Q: The target is the type I-E CRISPR-associated protein Cas6/Cse3/CasE from Nocardiopsaceae, and the binder is a nanobody. Residues in both are numbered sequentially along the chains shown, so binder numbers may differ from antibody schemes.
Target: MKPPEQLWLTRAVLTGAQAAALTRNASHMHRKVMAMFPDGLGDQARRTAGALYRLEPSGPRIQLLVQSGIAPDLTGFDQARTVSLLPLLENLTRGRTVHYRIAANPVKAVPDPADPKKRGTRKALYGAEAEKWWRRKAEQAGLAPDLVSSQRHDLASDPPLTRHKRARHQDPGEEGKAKRLFNSGVRFDGTAEITDPDLLLPALLEGIGRGRSYGLGMLSLAPAGRR
Starting binder: QVQLQESGGGLVQPGGSLRLSCAASGLTDGFIIMSWYRQAPGKERELVATTYSFSSRTQYADSVKGRFTISRDNAKNTVSLQMNSLKPEDTAVYYCNLVTIFLDEINDYWGQGTQVTVSS

Backbone model:
């Protein structure tokens, strides 16, 4: 993948009213983030904008962190700041140690033994299984984690999981009405060595794991020390 | 806590030179965007030059290209602005700005400003 010509990081502070409204309905947060970018980006607007985001607690307030390939319009926020991440990309070299943070939706596929013709379900992972999931994803992304800590990510928008394996059109809770999705995000923090920048760049730009439209999968990196 | 201290302003004749310096303390890991801004009386604050802690990138306002040079000394945590061929239009209060970025934290810090006056 070629390095992008633009990469932006935006931090916005949400008021109490904004935070309450936006965290109550997963589609509201997605629409709020996408409103920062031009209309007319087509059916895959989030991917076209390169938009990833994460909610972070900040005392009684909530902060929205948005990574994007298109410079965002900040009109909808009273307290927001956008900076270029291009200098970070220039420093993603083999052997460099970085701090990382990511909120993700760790899952594993569980086959359906009662109906082998259907896809299995996905089971949410927590604790040690979630950390094992993250170590595998990080290695696939060209990182070698050294320190890993994890905690629940209660502020993520509902995951994009739309349907139980057994959900049908005739089940109003799963097909004919908006289904309430449980937040199953896990936030990982730690340090890692960059082992493969050519794997890391696309993982950083495209996100890791499921739930990218709902505030999961954004990998944040910071240089460690003055190496 | 990050603190910024500017120095180097003053009065100079047209065509002269000044060097502004900004010393930062309290910095942590992450990367840093270092900028100089200026504000003339009755005008909006405008970006003059930008550099970065982990990059050779620089940006300049069109009005100062070729005359001003931004530089940094990472060991001393300083950023400097060499201003050559000064014009009366460069008269302003000059502000050092740091933006620190560490994972989810973007913090913006400003110096107190230093006056540059270019007049005969």
């Amino acid at each position: 993948m070629k390095p992008p010509e633009q990469l932006w990081l935006t931090r916005a502070v949400l008021t109490g009213a904004q935070a309450a409204a936006l965290t109550r309905n997963a589609s509201h947060m997605h629409r709020k983030v996408m409103a920062m970018f031009p209309d007319g980006l087509g059916d895959q607007a989030r991917r076209t904008a390169g938009a990833l985001y994460r909610l972070e607690p900040s005392g009684p307030r909530i902060q929205l962190l948005v990574q994007s390939g298109i410079a965002p319009d900040l009109t909808g926020f009273d307290q927001a700041r956008t900076v270029s991440l291009l200098p970070l990309l220039e420093n993603l070299t083999r052997g460099r140690t970085v701090h990382y943070r990511i909120a993700a939706n760790p899952v594993k596929a569980v086959p359906d033994p009662a109906d082998p013709k259907k896809r299995g379900t996905r089971k949410a992972l927590y604790g040690a299984e979630a950390e094992k999931w993250w170590r595998r994803k990080a290695e696939q992304a060209g990182l070698a984690p050294d320190l890993v800590s994890s905690q629940r990510h209660d502020l993520a928008s509902d995951p994009p999981l739309t349907r139980h394996k057994r959900a049908r059109h005739q089940d109003p809770g799963e097909e004919g009405k908006a289904k309430r999705l449980f937040n199953s995000g896990v936030r990982f923090d730690g340090t890692a060595e960059i082992t493969d920048p050519d794997l890391l760049l696309p993982a950083l730009l495209e996100g890791i794991g499921r739930g990218r439209s709902y505030g999961l999968g954004m990998l944040s990196l910071a240089p460690a020390g003055r190496r | 806590q990050v603190q910024l201290q500017e120095s180097g302003g003053g009065l100079v004749q047209p065509g002269g030179s000044l060097r502004l310096s900004c010393a930062a303390s309290g910095l942590t890991d992450g990367f840093i965007i270092m900028s100089w801004y200026r504000q003339a009386p009755g005008k909006e604050r405008e970006l003059v030059a930008t550099t970065y802690s982990f990059s050779s990138r620089t940006q300049y306002a069109d009005s100062v290209k070729g005359r001003f040079t931004i530089s940094r000394d990472n060991a001393k945590n300083t950023v400097s602005l060499q201003m050559n061929s000064l014009k009366p239009e460069d008269t302003a209060v000059y502000y050092c700005n740091l933006v620190t970025i560490f994972l989810d934290e973007i913090n913006d810090y400003w110096g107190q400003g230093t006056q540059v006056t270019v007049s005969s």
How does the starting design sit on the target?

A: All three CDRs take part. In CDR1, Asp29 hydrogen-bonds to target His99 and to the backbone of target Gly225, while Ile33 packs against target Val83. In CDR2, Tyr52 rests on target Pro87, the backbone of Phe54 hydrogen-bonds to target Asn91, and Arg57 forms a salt bridge with target Glu90. CDR3 covers the most ground: Leu103 lies among target His99, Tyr100, Arg101, Ser220, Leu221 and Ala222, Ile106 packs against target Leu9, Arg11 and Val83, and Asp104 and Asp108 pair with target Arg101 and Arg81. Structures and binding effects alike are computed by a model, not measured, so whether any of these designs binds is unknown.

Q: Take that design as the parent. What happens with Arg57 to Met in CDR2 together with Asp108 to Glu in CDR3?

A: The pair is predicted to be neutral, so the parent stays. Arg57 packs on target Leu86 and Glu90 and has a salt bridge with Glu90. Met57 gives up that charge pairing but packs on target Pro87 as well. Glu108 keeps the salt bridge with target Arg81, as expected from its matching charge. The small gains and losses may simply offset one another.

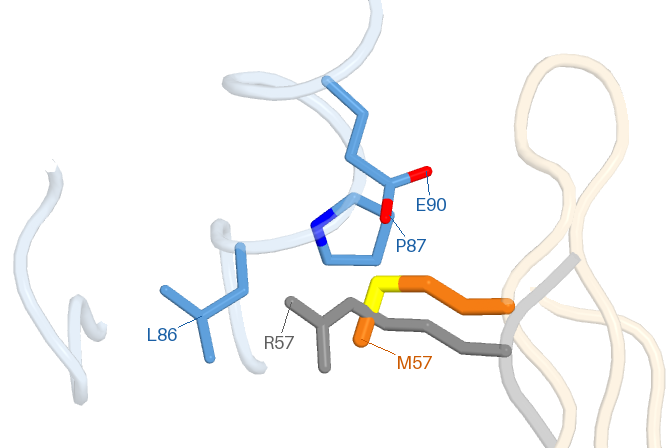
Arg57 to Met, with the old side chain in gray, the new one in orange and target residues Leu86, Pro87 and Glu90 in blue. Only one of the repeated predictions is pictured each time, with dashes for its possible hydrogen bonds; the discussion ignores those that don't recur across predictions.

Q: And Phe54 to Val, alone, in CDR2?

A: This substitution is predicted to improve binding, and the variant becomes the parent. The contacts do not explain why. Phe54 packs on target Asn91 and Pro223 and its backbone hydrogen-bonds to Asn91, whereas Val54 shows no lasting contact in this model. Its neighbors shift too: Tyr52 now packs on target Ser84 and Leu86, and Ile33 trades target Val83 for Pro87, while Gly30 loses a backbone hydrogen bond to target Pro223.

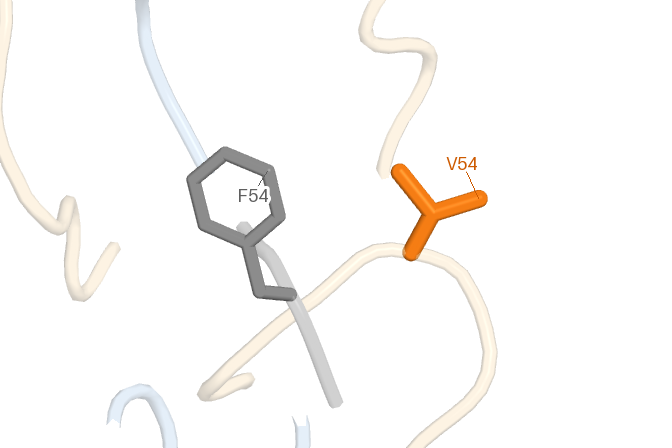
Phe54 to Val, with the old binder laid onto the new pose and no target residue close enough to be drawn.

Q: With Val54 in place, what about Gly30 to Asn in CDR1 and Leu103 to Asp in CDR3?

A: The variant is expected to be a much weaker binder, and the parent is kept. Gly30 has only light contact with target Pro223 and Gly225, but Leu103 is buried among target His99, Tyr100, Arg101, Ser220, Leu221 and Ala222. The model finds no reliable placement for the variant, so its new contacts cannot be read. A charged Asp in place of a greasy Leu is a plausible cause, though the two substitutions are not separated.

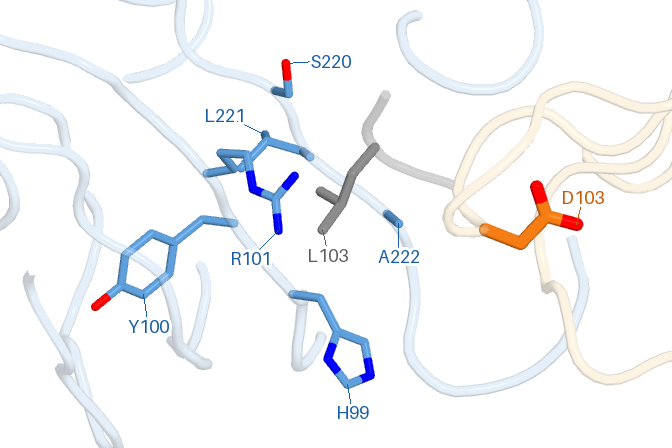
Leu103 to Asp, with the variant laid onto the earlier design's pose near target residues His99, Tyr100, Arg101, Ser220, Leu221 and Ala222.

Q: Gly30 to Tyr, then, with Ser56 to Ala in CDR2?

A: Predicted affinity is essentially unchanged, and the parent stays. Despite its size, Tyr30 only grazes target Pro223, much as Gly30 does, and position 56 has no lasting target contact with either residue. Elsewhere, Asp104 gains a hydrogen bond to target Ser220 while Tyr52 loses its packing on target Pro87. Side chains that hardly meet the target probably have little to add.

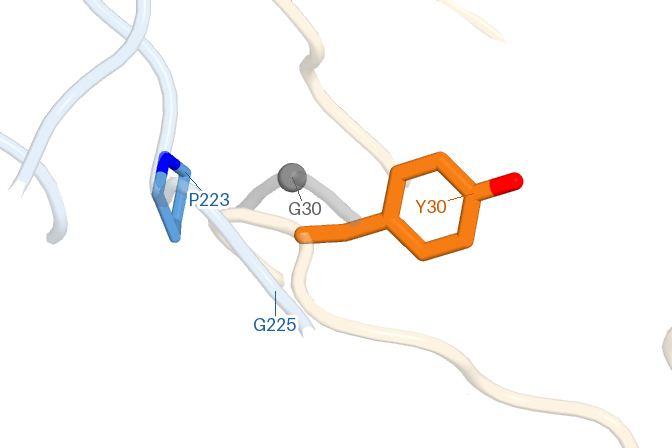
Gly30 to Tyr, shown with target residues Pro223 and Gly225.

Q: What do Phe31 to Leu in CDR1 and Asp108 to Ser in CDR3 do to the same parent?

A: The modelled interface improves, and both substitutions are carried forward. Phe31 packs on target Pro87, Leu88, Asn91, Ala222 and Pro223; the smaller Leu31 touches this area only lightly. Ser108 cannot keep the salt bridge with target Arg81. Those local losses do not explain the gain. Elsewhere, Asp29 packs on target His99, Gly30 regains its backbone hydrogen bond to target Pro223, and Ile33 returns to target Val83, which may help. Neither substitution can be credited alone.

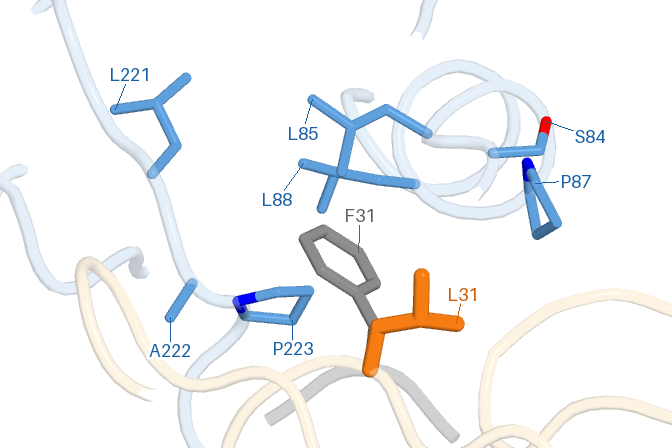
Phe31 to Leu, shown with target residues including Pro87, Leu88, Ala222 and Pro223.

Q: On this new parent, how do Arg57 to Tyr and Ile106 to Asp fare?

A: They are predicted to be strongly deleterious together, so the parent is unchanged. Arg57 holds its salt bridge with target Glu90, and Ile106 packs on target Leu9, Arg11 and Val83. The variant has no trustworthy pose, leaving nothing to compare. Placing a charge where Ile106 meets greasy Leu9 and Val83 is a likely problem, but Tyr57 could also contribute.

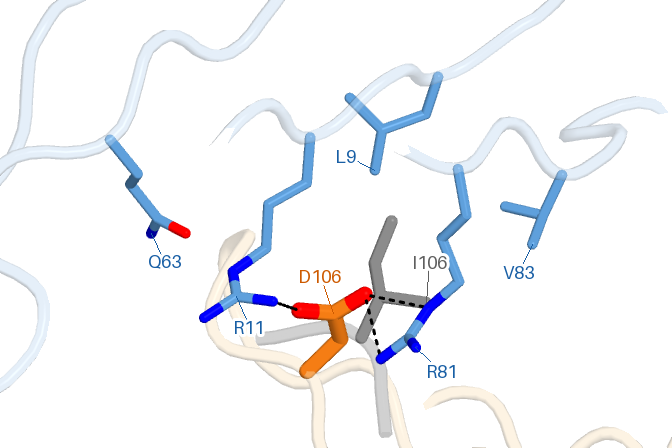
Ile106 to Asp, shown with target residues Leu9, Arg11, Gln63, Arg81 and Val83.

Q: Now Val54 to Thr in CDR2 with Val99 to Asn in CDR3?

A: Predicted affinity is much lower, and the parent holds. Val54 packs on target Asn91 and Pro223. Thr54 keeps Asn91, loses Pro223, and adds hydrogen bonds: its side chain to the backbone of target Pro87, its backbone to Asn91. Val99 packs on target Arg81, but Asn99 makes no lasting contact. Asp104 also loses its salt bridge with target Arg54. Polar Asn may suit position 99 poorly, although this pair alone cannot show which substitution does the harm.

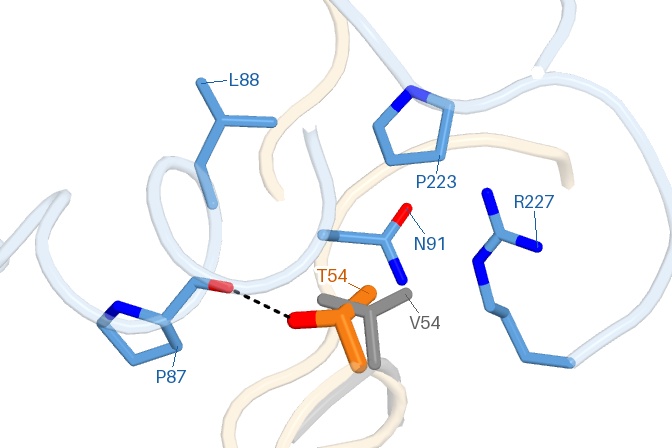
Val54 to Thr, shown with target residues including Pro87, Leu88, Asn91 and Pro223.

Q: Ile33 to Val in CDR1 and Asp104 to Tyr in CDR3?

A: This pair is predicted to impair binding, and the parent remains. Ile33 packs on target Val83, a contact the shorter Val33 does not hold. Asp104 forms salt bridges with target Arg54 and Arg101; Tyr104 packs on Arg101 and Glu56 instead, and its backbone hydrogen-bonds to target Gln63. Uncharged Tyr cannot replace the two salt bridges, which probably matters, but the shares of the two substitutions are unknown.

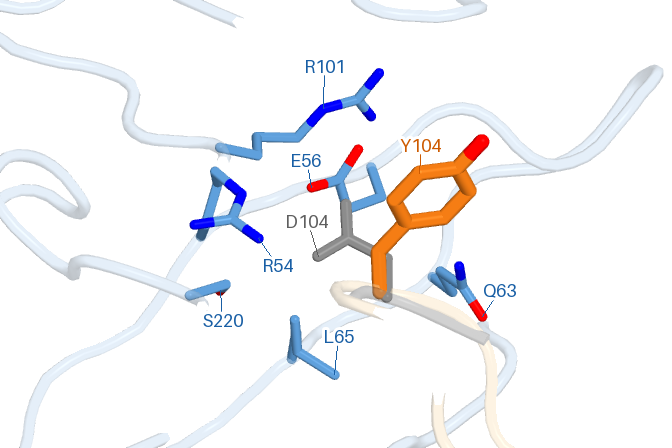
Asp104 to Tyr, shown with target residues including Arg54, Glu56, Gln63 and Arg101.

Q: What about Phe102 to Tyr alone, in CDR3?

A: The variant is expected to be a weaker binder, so Phe102 stays in the parent. Both residues pack on target His99 and Ala222, and Tyr102 even adds a hydrogen bond to His99. The contact list therefore does not account for the loss. One possibility is that the added polar group costs more than its new bond returns.

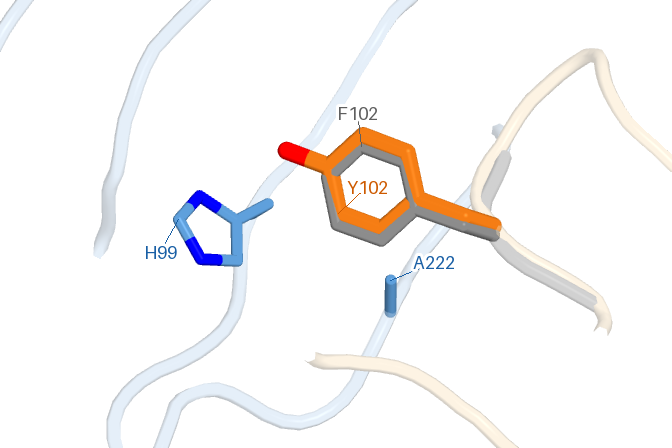
Phe102 to Tyr, shown with target residues His99 and Ala222.

Q: And Val99 to Ile with Ile101 to Val, both in CDR3?

A: The pair is predicted to be beneficial, and the variant becomes the parent. Val99 packs on target Arg81 and Ile101 on target Val83. After the exchange, Ile99 lightly touches Arg81 and Val83, and Val101 lightly touches Leu9 and Val83. Both positions stay greasy, but the contacts look looser rather than tighter, so the reason for the gain is unclear, as is each substitution's share.

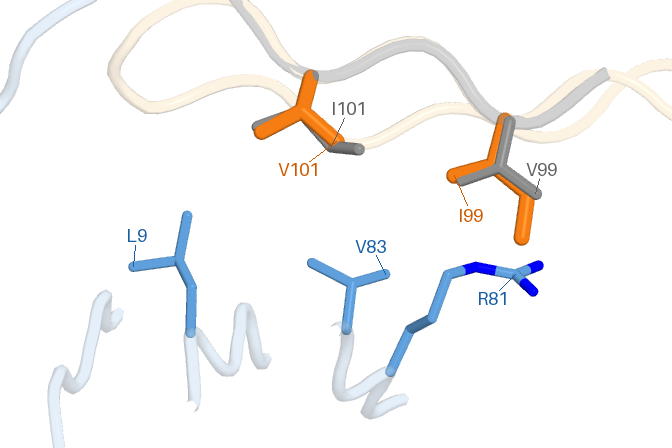
Val99 to Ile and Ile101 to Val, shown with target residues Leu9, Arg81 and Val83.

Q: From this parent, Tyr52 to Val in CDR2 and Leu103 to Ile in CDR3?

A: The modelled interface deteriorates badly, and the parent stands. Yet Val52 still packs on target Pro87, and Ile103 meets the same six target residues as Leu103. The visible losses are at Asp104, which drops its salt bridge with target Arg54 and its packing on target Leu65. Val's lack of an aromatic ring may matter at position 52, but the contacts leave much unexplained and the pair is not separated.

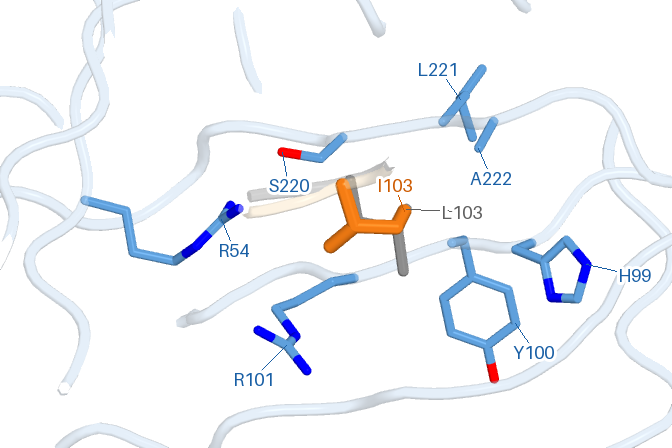
Leu103 to Ile, shown with target residues including His99, Tyr100, Arg101, Ser220, Leu221 and Ala222.

Q: Suppose Ile99 becomes Ser and Asp104 becomes Glu, both in CDR3?

A: Predicted affinity is lower, and neither substitution is kept. Ser99 loses the light contact that Ile99 has with target Arg81 and Val83. Glu104 keeps the charge and the salt bridge with target Arg101, but not the one with target Arg54, and it packs on target Glu56, a like-charged neighbor. The longer acid may fit this spot less well, while the smaller, polar Ser99 may contribute too.

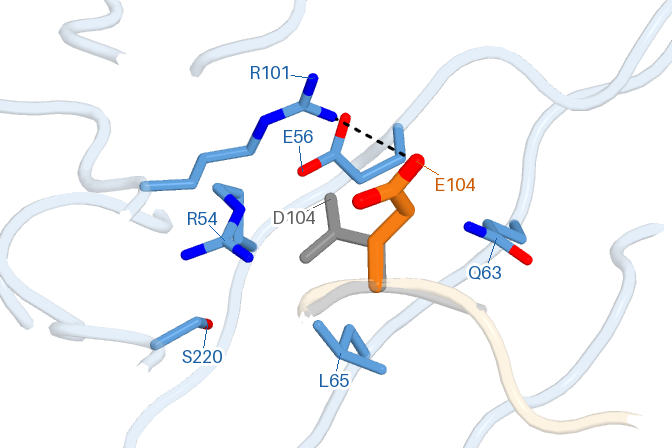
Asp104 to Glu, shown with target residues including Arg54, Glu56, Leu65 and Arg101.

Q: Leu31 to Phe in CDR1 with Ile99 to Leu in CDR3?

A: The variant is predicted to be a weaker binder, so the parent is retained. Phe31 packs on target Leu85 and Leu88, where Leu31 only brushes Ser84 and Pro87, and Leu99 packs on target Arg81. These local gains come with losses elsewhere: the backbone hydrogen bond from Val54 to target Asn91 and the salt bridge between Asp104 and target Arg54. Losing those polar links may outweigh the added packing.

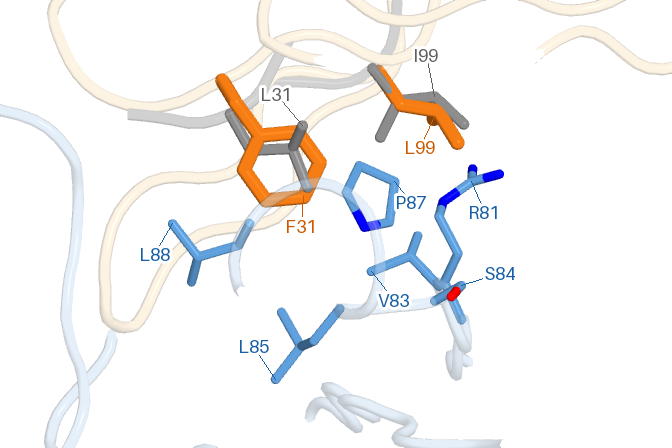
Leu31 to Phe and Ile99 to Leu, shown with target residues including Arg81, Val83, Leu85 and Leu88.

Q: What does Val54 to Thr do on its own in this parent?

A: It is predicted to be neutral, and Val54 remains. Thr54 gives up the backbone hydrogen bond to target Asn91 and the packing on target Pro223, but its side chain hydrogen-bonds to the backbone of target Pro87. That looks like an even trade. It also suggests that Asn99 contributes to the earlier failure of Thr54 with Asn99, though that test used a different parent.

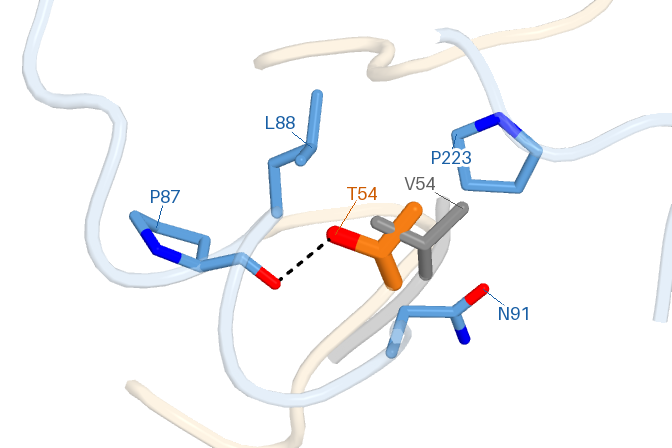
Val54 to Thr, shown with target residues Pro87, Leu88, Asn91 and Pro223.

Q: Leu103 to Phe and Ile106 to Tyr, both in CDR3?

A: Together they are predicted to impair binding severely, and the parent stays. Phe103 and Tyr106 keep every contact of the residues they replace, and Tyr106 adds a hydrogen bond to the backbone of target Leu9. Meanwhile Asp104 loses its salt bridge with target Arg54, and Val54 its backbone bond to target Asn91. Two larger aromatic side chains may crowd the site, but the contacts do not prove it or separate the two.

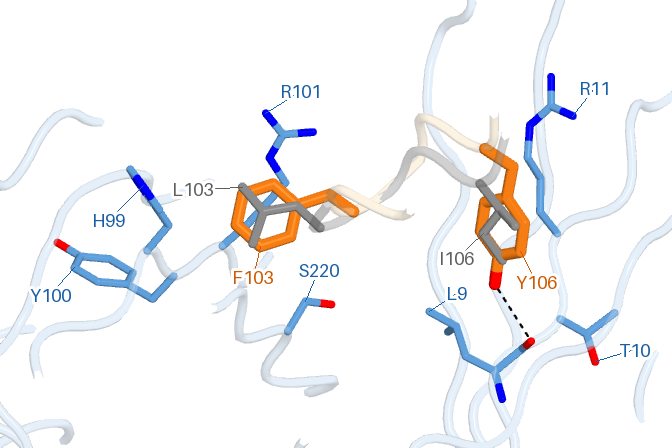
Leu103 to Phe and Ile106 to Tyr, shown with target residues including Leu9, Arg11, His99, Tyr100 and Arg101.

Q: And Tyr52 to Phe in CDR2 with Glu105 to Leu in CDR3?

A: The pair is predicted to be deleterious, and the parent is unchanged. Phe52 still packs on target Pro87. Leu105 only skims target Arg11 and Gln63, whereas Glu105 has a salt bridge with Arg11. Asp104 again loses its salt bridge with target Arg54. Losing negative charge beside Arg11 is a reasonable explanation, although Phe52 may also play a part.

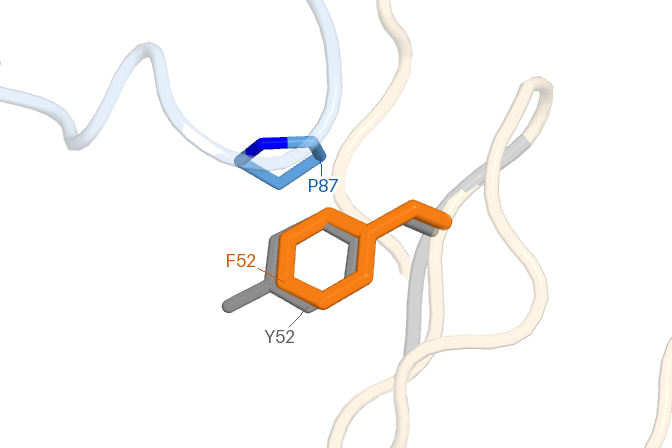
Tyr52 to Phe, shown with target residue Pro87.

Q: Which design is the overall best, and how does it compare with the start?

A: It is the parent carrying Phe31 to Leu, Phe54 to Val, Val99 to Ile, Ile101 to Val and Asp108 to Ser, and it is predicted to bind far more strongly than the starting design.
Final binder: QVQLQESGGGLVQPGGSLRLSCAASGLTDGLIIMSWYRQAPGKERELVATTYSVSSRTQYADSVKGRFTISRDNAKNTVSLQMNSLKPEDTAVYYCNLITVFLDEINSYWGQGTQVTVSS
Its modelled pose is confident. Asp104 pairs with target Arg54 and Arg101, Glu105 with target Arg11, and Arg57 with target Glu90, while Leu103 keeps its place among six target residues.

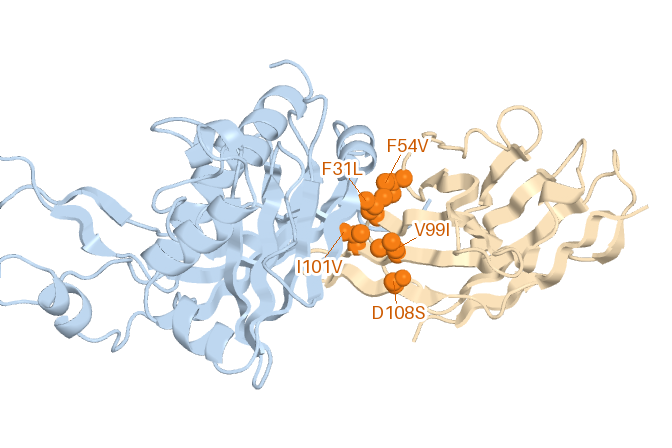
The whole final complex, with the target in pale blue, the binder in pale orange and the side chains that differ from the start as orange spheres.

Q: What, then, does this target want from a binder?

A: The predictions favor a greasy CDR3 center flanked by acids. Leu103 is best left alone: Asp, Ile and Phe all appear in much weaker variants, though always with a partner. Ile106 follows the same pattern with Asp and Tyr. Phe102 has the clearest evidence, since Tyr alone is worse despite an extra hydrogen bond.

Asp104 suits the target's Arg54 and Arg101, and neither Tyr nor the longer Glu is favored there. Glu105 appears useful beside Arg11. Not every salt bridge is essential, however: Ser108 is in the best design, and Met57 is tolerated alongside Glu108.

At the edges, modest side chains do well. Val54 is preferred to Phe and equalled by Thr, and Leu31 appears in the best design. Position 99 seems to favor Ile, with polar Asn and Ser both in weaker variants. Tyr52 is worth keeping, although its replacements are never tested alone. Position 30 gains nothing from a large Tyr.

Above all, adding contacts is not enough: several variants keep or gain them and are still predicted to bind less well.